Engineer: The target is a type II toxin-antitoxin system RelE/ParE family toxin from Lachnospiraceae.

Target sequence: MLNVDFYHKSNGECSVREYLDSLTPKLRTKMLRSIMLLEEFGTGLRMPYSGAIGDGIFELRSIVGNDITRVLYFFVEGNTAILTNGFTKKTQKTPAGKIKKANLYRTDYYMKNNSKE

Starting minibinder: MSEEEEKEALRELAEIFREIPGSRLAEKYARNAEAAINGESDYAYTFFRLMLDEAIESDDPEEVKREFREVLKANERARRRFLRLIERLRRRR

The predicted pose of the binder on its target:
């Protein structure tokens, strides 16, 4: 099994928790189920549930009707995935800003964890 | 709900899931509930907080989450304990 956790900013804010809180119960439940699948299958999780976005960032997916919820994540040592941010997609437009944010959070994650060790 | 009330609810939930024999999903839920209690996983804490909040506000707590429903269907005693837990939490709100 893979360990899963959320990225937290230095001030304690957690983008993924805020995203999940903003969802309707049905969308939230489906995304939580997708995160459970990630926890169970780890790096073995495949399309349609997960896809590589590039540069070591992955996208976890959940679909309810026309709503496509996404959570971005990356892997770290110790059989662990860190979930960085989420968003709901209603168009085909690329979420370049969301990927950029995930990369910034990953950089911050490594800086905080490396400096404390 | 206060932090102590949440931890008490998570302890009971862990006990409920530990009593369901032969279920990998129940074992996972019990482990995750313990991790949430111990501050070892914000994911586990968030997961159970959201699941419990939805169950408390639902007209049918068993229908709130399919995952809980599937595990609880297999064990009537666990189902009754879960429903009593939800009813206690609703009265405290």
């Amino acid at each position: 099994m893979l360990n899963v956790d959320f990225y937290h900013k230095s001030n304690g804010e957690c983008s993924v928790r805020e995203y999940l809180d903003s969802l309707t119960p049905k969308l939230r439940t489906k995304m939580l189920r997708s995160i459970m699948l990630l926890e169970e299958f780890g790096t073995g999780l495949r399309m349609p549930y997960s896809g590589a976005i590039g540069d070591g960032i992955f996208e976890l997916r959940s679909i309810v009707g026309n709503d496509i919820t996404r959570v971005l994540y990356f892997f770290v040592e110790g059989n662990t995935a860190i979930l960085t941010n989420g968003f709901t997609k209603k168009t085909q437009k690329t979420p370049a800003g969301k990927i950029k944010k995930a990369n910034l959070y990953r950089t911050d994650y490594y800086m905080k964890n490396n400096s404390k060790e | 709900m206060s932090e102590e009330e949440e931890k008490e609810a998570l302890r009971e939930l862990a006990e409920i899931f530990r009593e369901i024999p032969g279920s990998r999903l129940a074992e996972k839920y019990a482990r995750n509930a313990e991790a949430a209690i111990n501050g070892e996983s914000d994911y586990a804490y968030t997961f159970f907080r959201l699941m419990l909040d939805e169950a408390i506000e639902s007209d049918d707590p068993e229908e709130v989450k399919r995952e809980f429903r599937e595990v609880l269907k297999a064990n009537e005693r666990a189902r009754r304990r879960f429903l009593r837990l939800i009813e206690r939490l609703r009265r405290r709100r």

All the structures and binding outcomes we discuss are computed rather than measured. The first round makes the binder replacements K28→S/Y29→E. How does it fare?

Analyst: It is far inferior by the score, so the starting design remains the parent, the best design so far. In the parent's helix 2, K28 lies against target M1 and forms a salt bridge with target E39, while Y29 rests on target M36. The variant cannot be placed reliably on the target. Losing a positive charge and adding a negative one near E39 may be responsible, but the two effects cannot be separated.

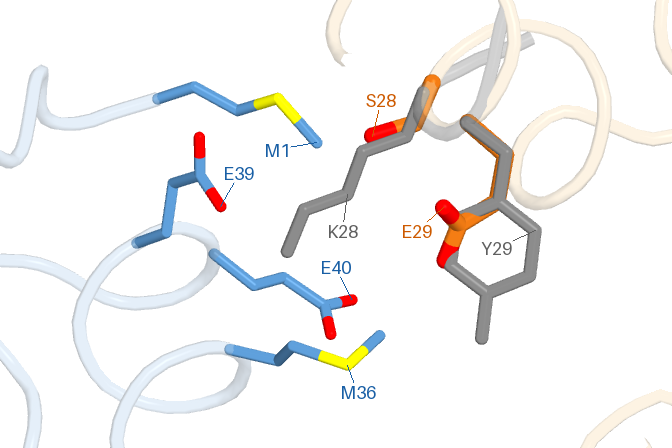
K28→S/Y29→E laid onto the parent's pose near target M1, M36, E39 and E40, with old side chains gray, new ones orange and target residues blue. These views use one predicted model apiece and draw its polar contacts as dashes; some don't hold up in repeat predictions, and the text doesn't count them.

Engineer: What about R49→Y/K65→R?

Analyst: That pair is expected to reduce affinity sharply. Binder R49, in helix 3, pairs with target D21 despite the like charge of target R17 nearby, and K65, in helix 4, touches target T29. Again no dependable binding position emerges. The lost salt bridge is one possible cause.

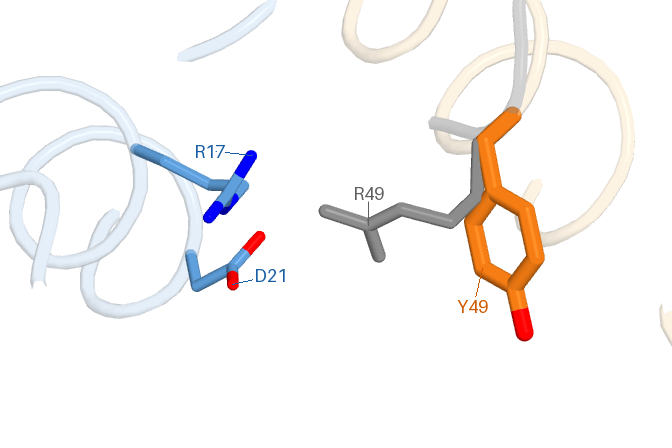
R49→Y laid onto the parent's pose, beside target R17 and D21.

Engineer: And L25→R/L50→F?

Analyst: This design is superior by the score and becomes the parent. In helix 2, L25 only grazes target M36, whereas arginine hydrogen-bonds to that residue's backbone and forms salt bridges with target E39 and E40. In helix 3, F50 keeps leucine's contacts with target R28 and L32 and extends to L20 and D21. Binder K28 also gains hydrogen bonds to target N3 and the L2 backbone. Both charge pairing and broader packing plausibly help, though neither can take the credit alone.

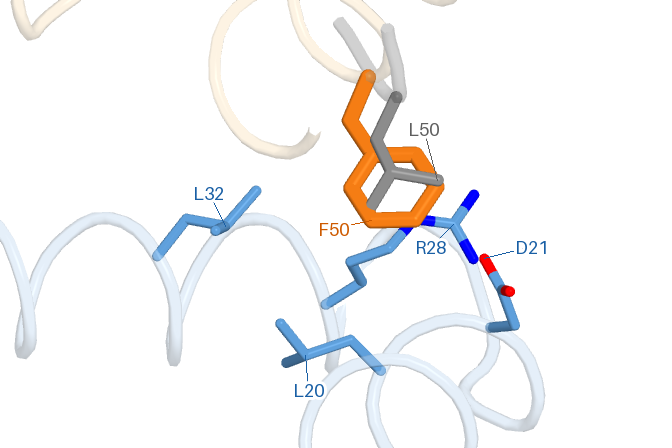
L50→F with target L20, D21, R28 and L32.

Engineer: On that new parent, what does R25→E do?

Analyst: Predicted affinity drops steeply, so R25 stays. The salt bridges to target E39 and E40 and the bond to the M36 backbone disappear, as does binder K28's bond to target N3. Glutamate puts a negative charge beside E40, which suggests that attraction has turned into repulsion.

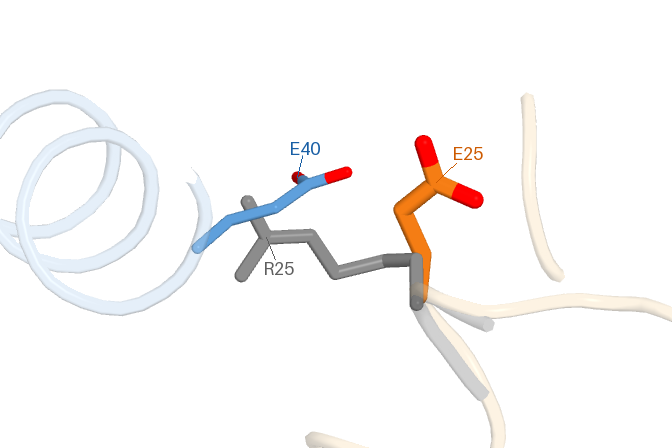
R25→E near target E40, with the parent laid onto the new pose.

Engineer: How does R24→Y/R66→P compare?

Analyst: It is inferior by the score. Binder R24 only brushes target M1, and R66 sits near the like-charged target R33. Neither new residue holds a contact, and binder R25 loses its links to target M36 and E39. Proline lacks the backbone hydrogen a helix uses, so it may disturb helix 4, though the tyrosine could also contribute.

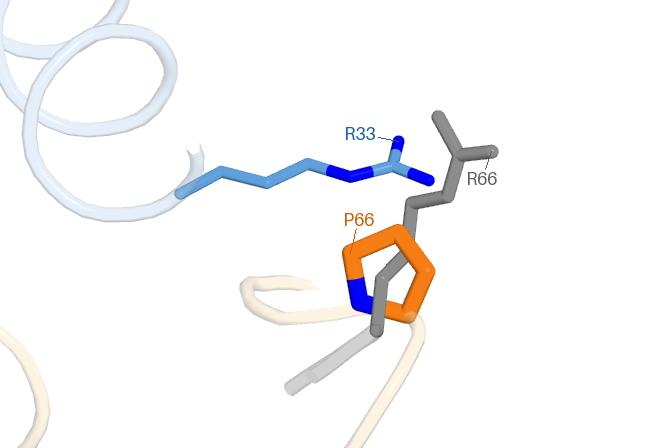
R66→P beside target R33.

Engineer: What happens with D42→E?

Analyst: It is expected to enhance affinity and is carried forward. In helix 3, aspartate already touches target F6, hydrogen-bonds to H8 and pairs with R17. Glutamate retains all that, adding a backbone hydrogen bond to target D5 and packing against C14 and R17. Since the charge is unchanged, the extra reach is the likely benefit.

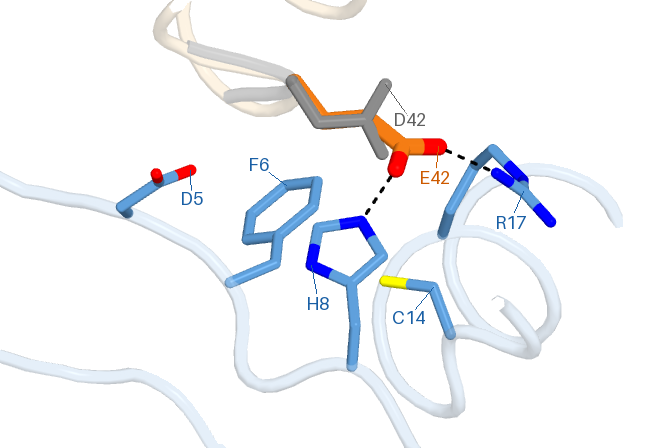
D42→E among target D5, F6, H8, C14 and R17.

Engineer: The next round is R25→K/K65→R. What is the result?

Analyst: By the score it is far inferior, although both charges are preserved. K25 merely skims target E40, giving up arginine's hold on target M1, M36 and both glutamates. R65 trades lysine's hydrogen bond to target T29 for glancing contacts. Arginine's broad, branched tip may matter at position 25, but the replacement at 65 could share the blame.

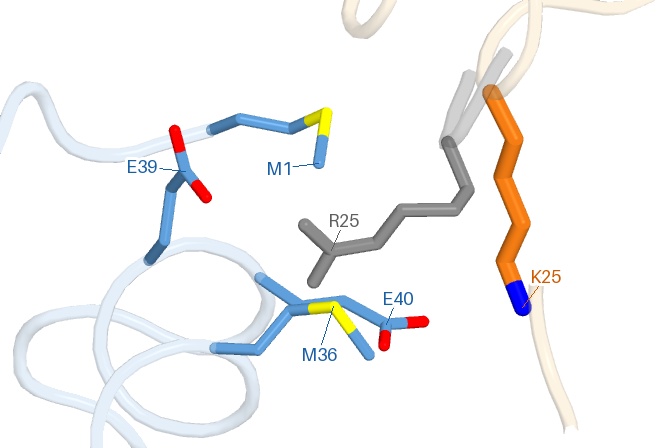
R25→K with target M1, M36, E39 and E40.

Engineer: What do you make of E42→M/Y43→K?

Analyst: A large reduction in affinity is predicted, and the variant has no trustworthy placement. In the parent, E42 engages the target around H8 and R17. Its neighbor Y43 nestles against target V4, D5, F6, I35 and E39, bonding to D5 through the backbone and also to E39. Lysine probably fills that partly hydrophobic site poorly, though methionine's effect is not isolated.

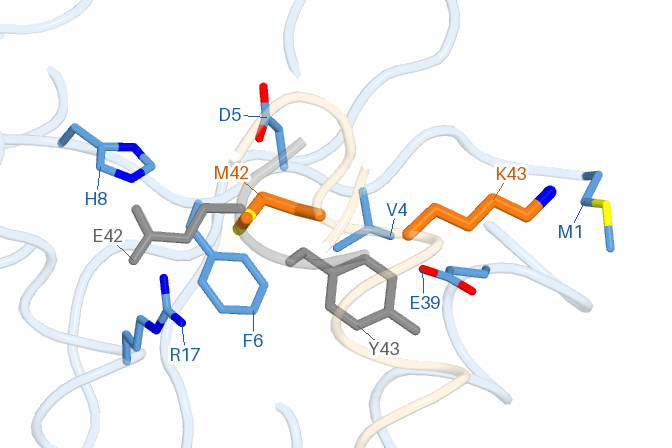
E42→M/Y43→K with target M1, V4, D5, F6, H8, R17 and E39.

Engineer: And R24→Y/Y43→S?

Analyst: This one also scores as far inferior. Y24 gains a hydrogen bond to target E40, and S43 still touches target F6 and bonds to E39. However, the packing against target V4, D5 and I35 is gone, and binder R25 lets go of target M1 and M36. I infer that a hydroxyl without the ring is too little at 43, with the caveat that position 24 changes too.

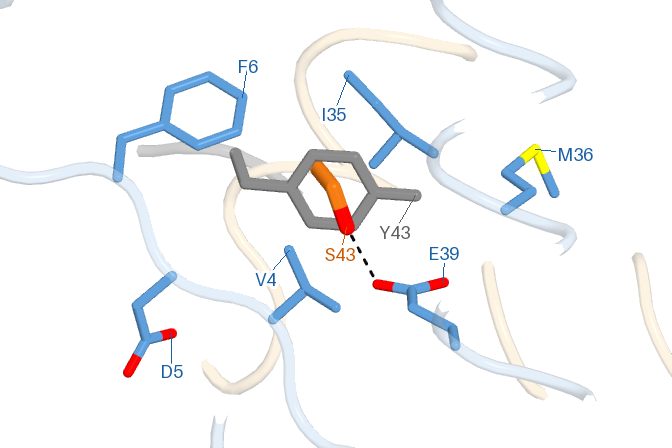
Y43→S with target V4, D5, F6, I35, M36 and E39.

Engineer: Where does E67→I come out?

Analyst: It is expected to reduce affinity. From helix 4, E67 lies against target R33 and M36 and forms a salt bridge with R33. Isoleucine hardly reaches either, and binder R25 loses contacts with target M36 and E39. An acidic partner seems to suit R33 better than a branched hydrocarbon does.

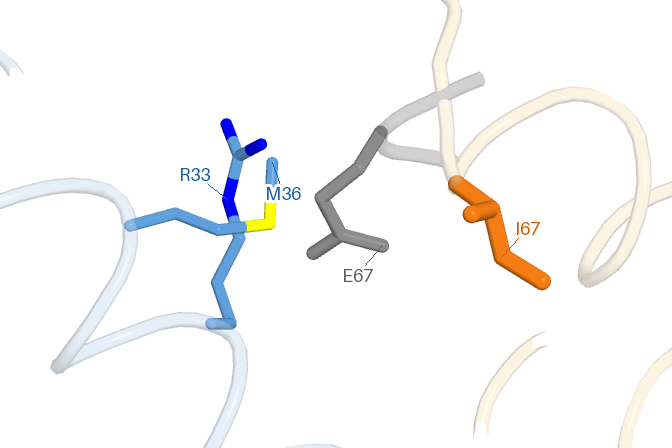
E67→I beside target R33 and M36.

Engineer: What about R79→A, in helix 5?

Analyst: The score rates it inferior. Neither residue makes lasting contact with the target. Elsewhere, binder R24, R66 and E67 lose their packing against target M1, R33 and M36, respectively, but the contacts do not explain how position 79 would cause that.

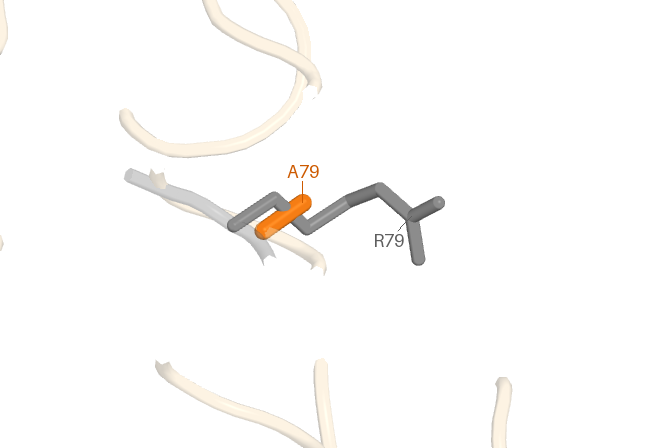
R79→A, with no target residue near enough to draw.

Engineer: How does Y43→F/F50→V do?

Analyst: Modelled affinity is reduced. F43 keeps the backbone bond to target D5 and settles against F6, L32, I35, M36 and E39, but has no hydroxyl to bond with E39. V50 still meets target R28 and L32. The missing hydroxyl, the smaller side chain at 50, or both could account for the decline.

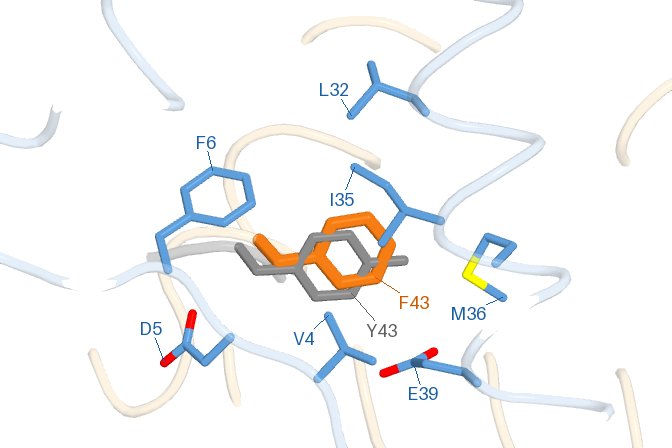
Y43→F with target V4, D5, F6, L32, I35, M36 and E39.

Engineer: And F47→A?

Analyst: It is inferior to the parent by the score. F47, in helix 3, covers target L32 and M36, while alanine makes only faint contact with L32. Binder F68 picks up target M36, but R25 loses its hold there. That hydrophobic patch apparently favors a large side chain at 47.

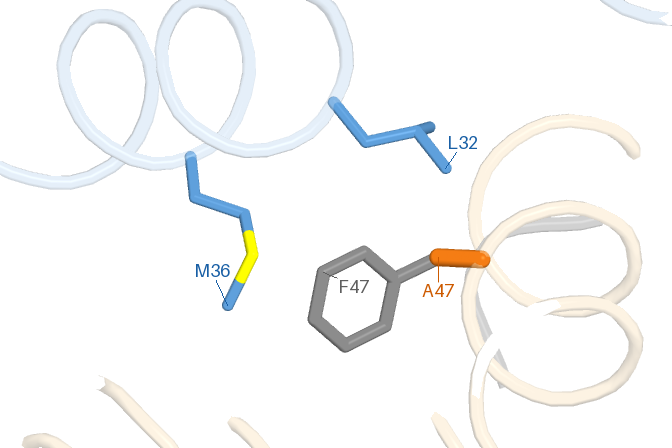
F47→A beside target L32 and M36.

Engineer: What does M51→L give?

Analyst: It is expected to reduce affinity greatly. Binder M51, in helix 3, leans on target L32, whereas leucine keeps no consistent contact. Binder E42 also loses its hydrogen bond to target H8. A branched side chain may fit less well than flexible methionine, although these changes hardly explain so large an effect.

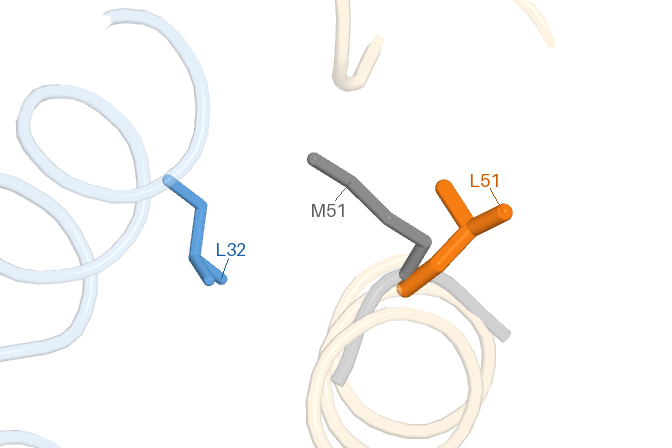
M51→L near target L32.

Engineer: How about Y29→W/E42→K?

Analyst: The pair is predicted to enhance affinity, and both replacements enter the parent. W29 rests on target M36 as tyrosine does. K42 keeps the backbone bond to target D5 and the packing with F6 and C14, but gives up the H8 hydrogen bond and R17 salt bridge. Binder T46 now touches and hydrogen-bonds to target R17. A negative charge at 42 thus appears dispensable, and length may matter more, but I cannot tell which replacement brings the gain.

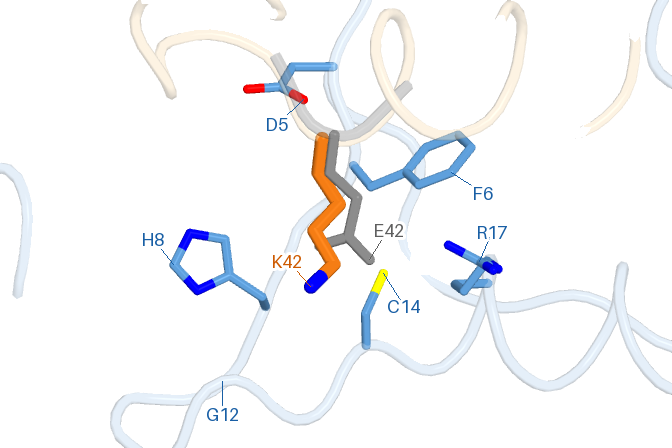
E42→K among target D5, F6, H8, G12, C14 and R17.

Engineer: From there, what does M51→L/E54→N do?

Analyst: It comes out far inferior by the score. M51 has no persistent target contact in this parent, and leucine just grazes target L32. In the same helix, N54 preserves glutamate's hydrogen bond to target T29. The contacts offer little explanation, but leucine's poor showing on its own makes it the likelier cause.

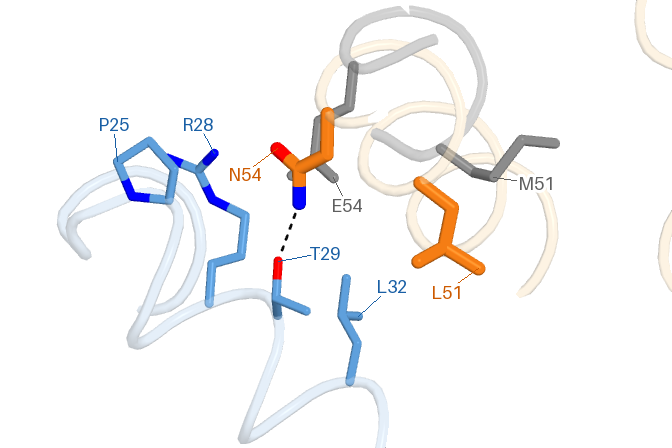
M51→L/E54→N with target P25, R28, T29 and L32.

Engineer: What is the outcome for A55→M?

Analyst: It is superior by the score and gives us a new parent. Neither side chain at this helix 3 position steadily engages the target. However, binder E63 gains packing with target T29 and K30 and a salt bridge to K30, while binder T46 and E54 lose their hydrogen bonds to the target. The benefit may be indirect, perhaps through the way helix 4 sits against helix 3.

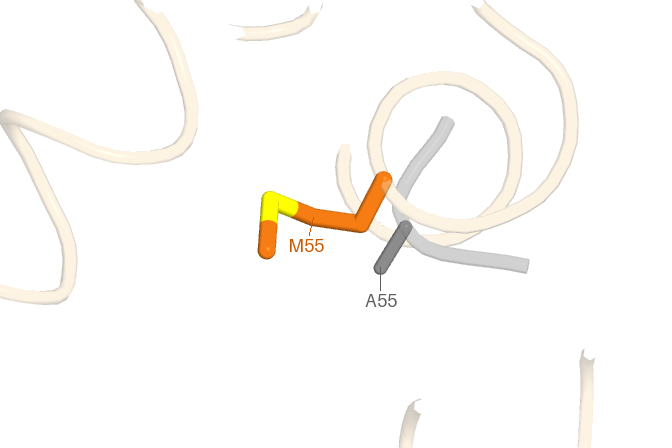
A55→M, with no target residue near enough to draw.

Engineer: And R24→W/Y43→F?

Analyst: Affinity is expected to fall sharply. W24 keeps contact with target M1 and adds E40. F43 still lies against target V4, F6, I35 and E39, but the hydrogen bonds to D5 and E39 are gone. This again suggests a role for the tyrosine hydroxyl, although phenylalanine comes with a second replacement both times.

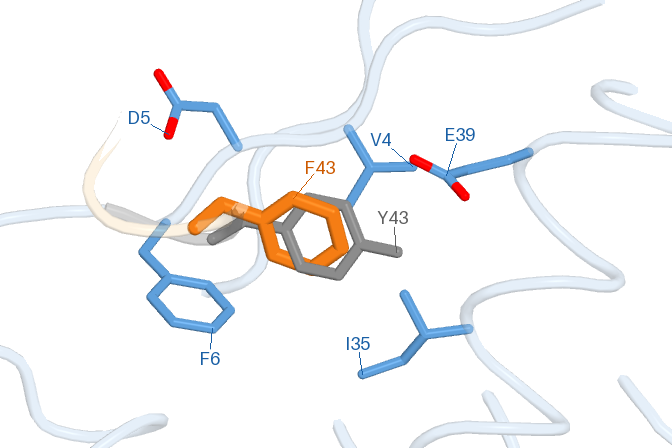
Y43→F with target V4, D5, F6, I35 and E39.

Engineer: What happens with R25→V?

Analyst: The variant is far inferior by the score. Arginine touches target M1 and M36, bonds to the M36 backbone and pairs with E39. Valine maintains none of this, and binder K28 loses its bond to the target L2 backbone. A short, uncharged side chain presumably cannot serve this acidic patch.

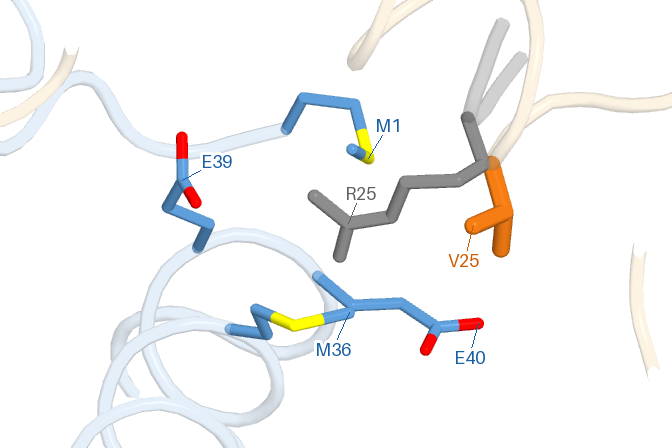
R25→V with target M1, M36, E39 and E40.

Engineer: Which design is best overall?

Analyst: The parent that emerges from the A55→M round. Relative to the start it carries L25→R/Y29→W/D42→K/L50→F/A55→M, and it is far superior by the score, with a confidently predicted interface.

Final sequence: MSEEEEKEALRELAEIFREIPGSRRAEKWARNAEAAINGESKYAYTFFRFMLDEMIESDDPEEVKREFREVLKANERARRRFLRLIERLRRRR

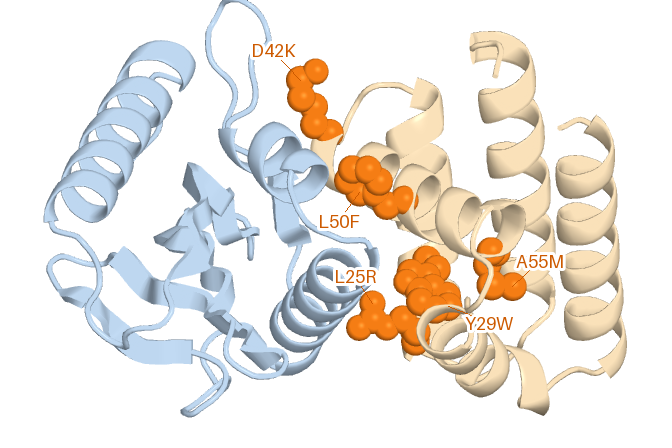
The whole final complex, with the target pale blue, the binder pale orange and side chains that differ from the start as orange spheres.

Engineer: So what does this target want from a binder?

Analyst: The predictions favor a hydrophobic center with well-matched polar groups around it. In binder helix 2, that means arginine at 25 to reach target E39 and the M36 backbone. Beside it, the best design has K28 bonding to target L2 and N3, and an aromatic ring at 29 over target M36.

In helix 3, they favor tyrosine at 43, with its ring against target V4, F6 and I35 and its hydroxyl available to E39. Phenylalanines at 47 and 50 cover the surface around target L32, and methionine is preferred at 51 and 55, possibly for indirect reasons. Position 42 accommodates a long side chain of either charge beside target F6. In helix 4, glutamates at 63 and 67 complement target K30 and R33. The preferences at 28, 29, 43 and 50 rest on paired replacements, and the one at 63 on contacts alone, so they are less certain.

The clearest things to avoid, by these predictions, are an acidic or short hydrophobic residue at 25, alanine at 47 or 79, leucine at 51 and isoleucine at 67. Paired rounds also argue against giving up Y43 or putting proline in helix 4. Even a conservative replacement, or one away from the interface, can reduce predicted affinity.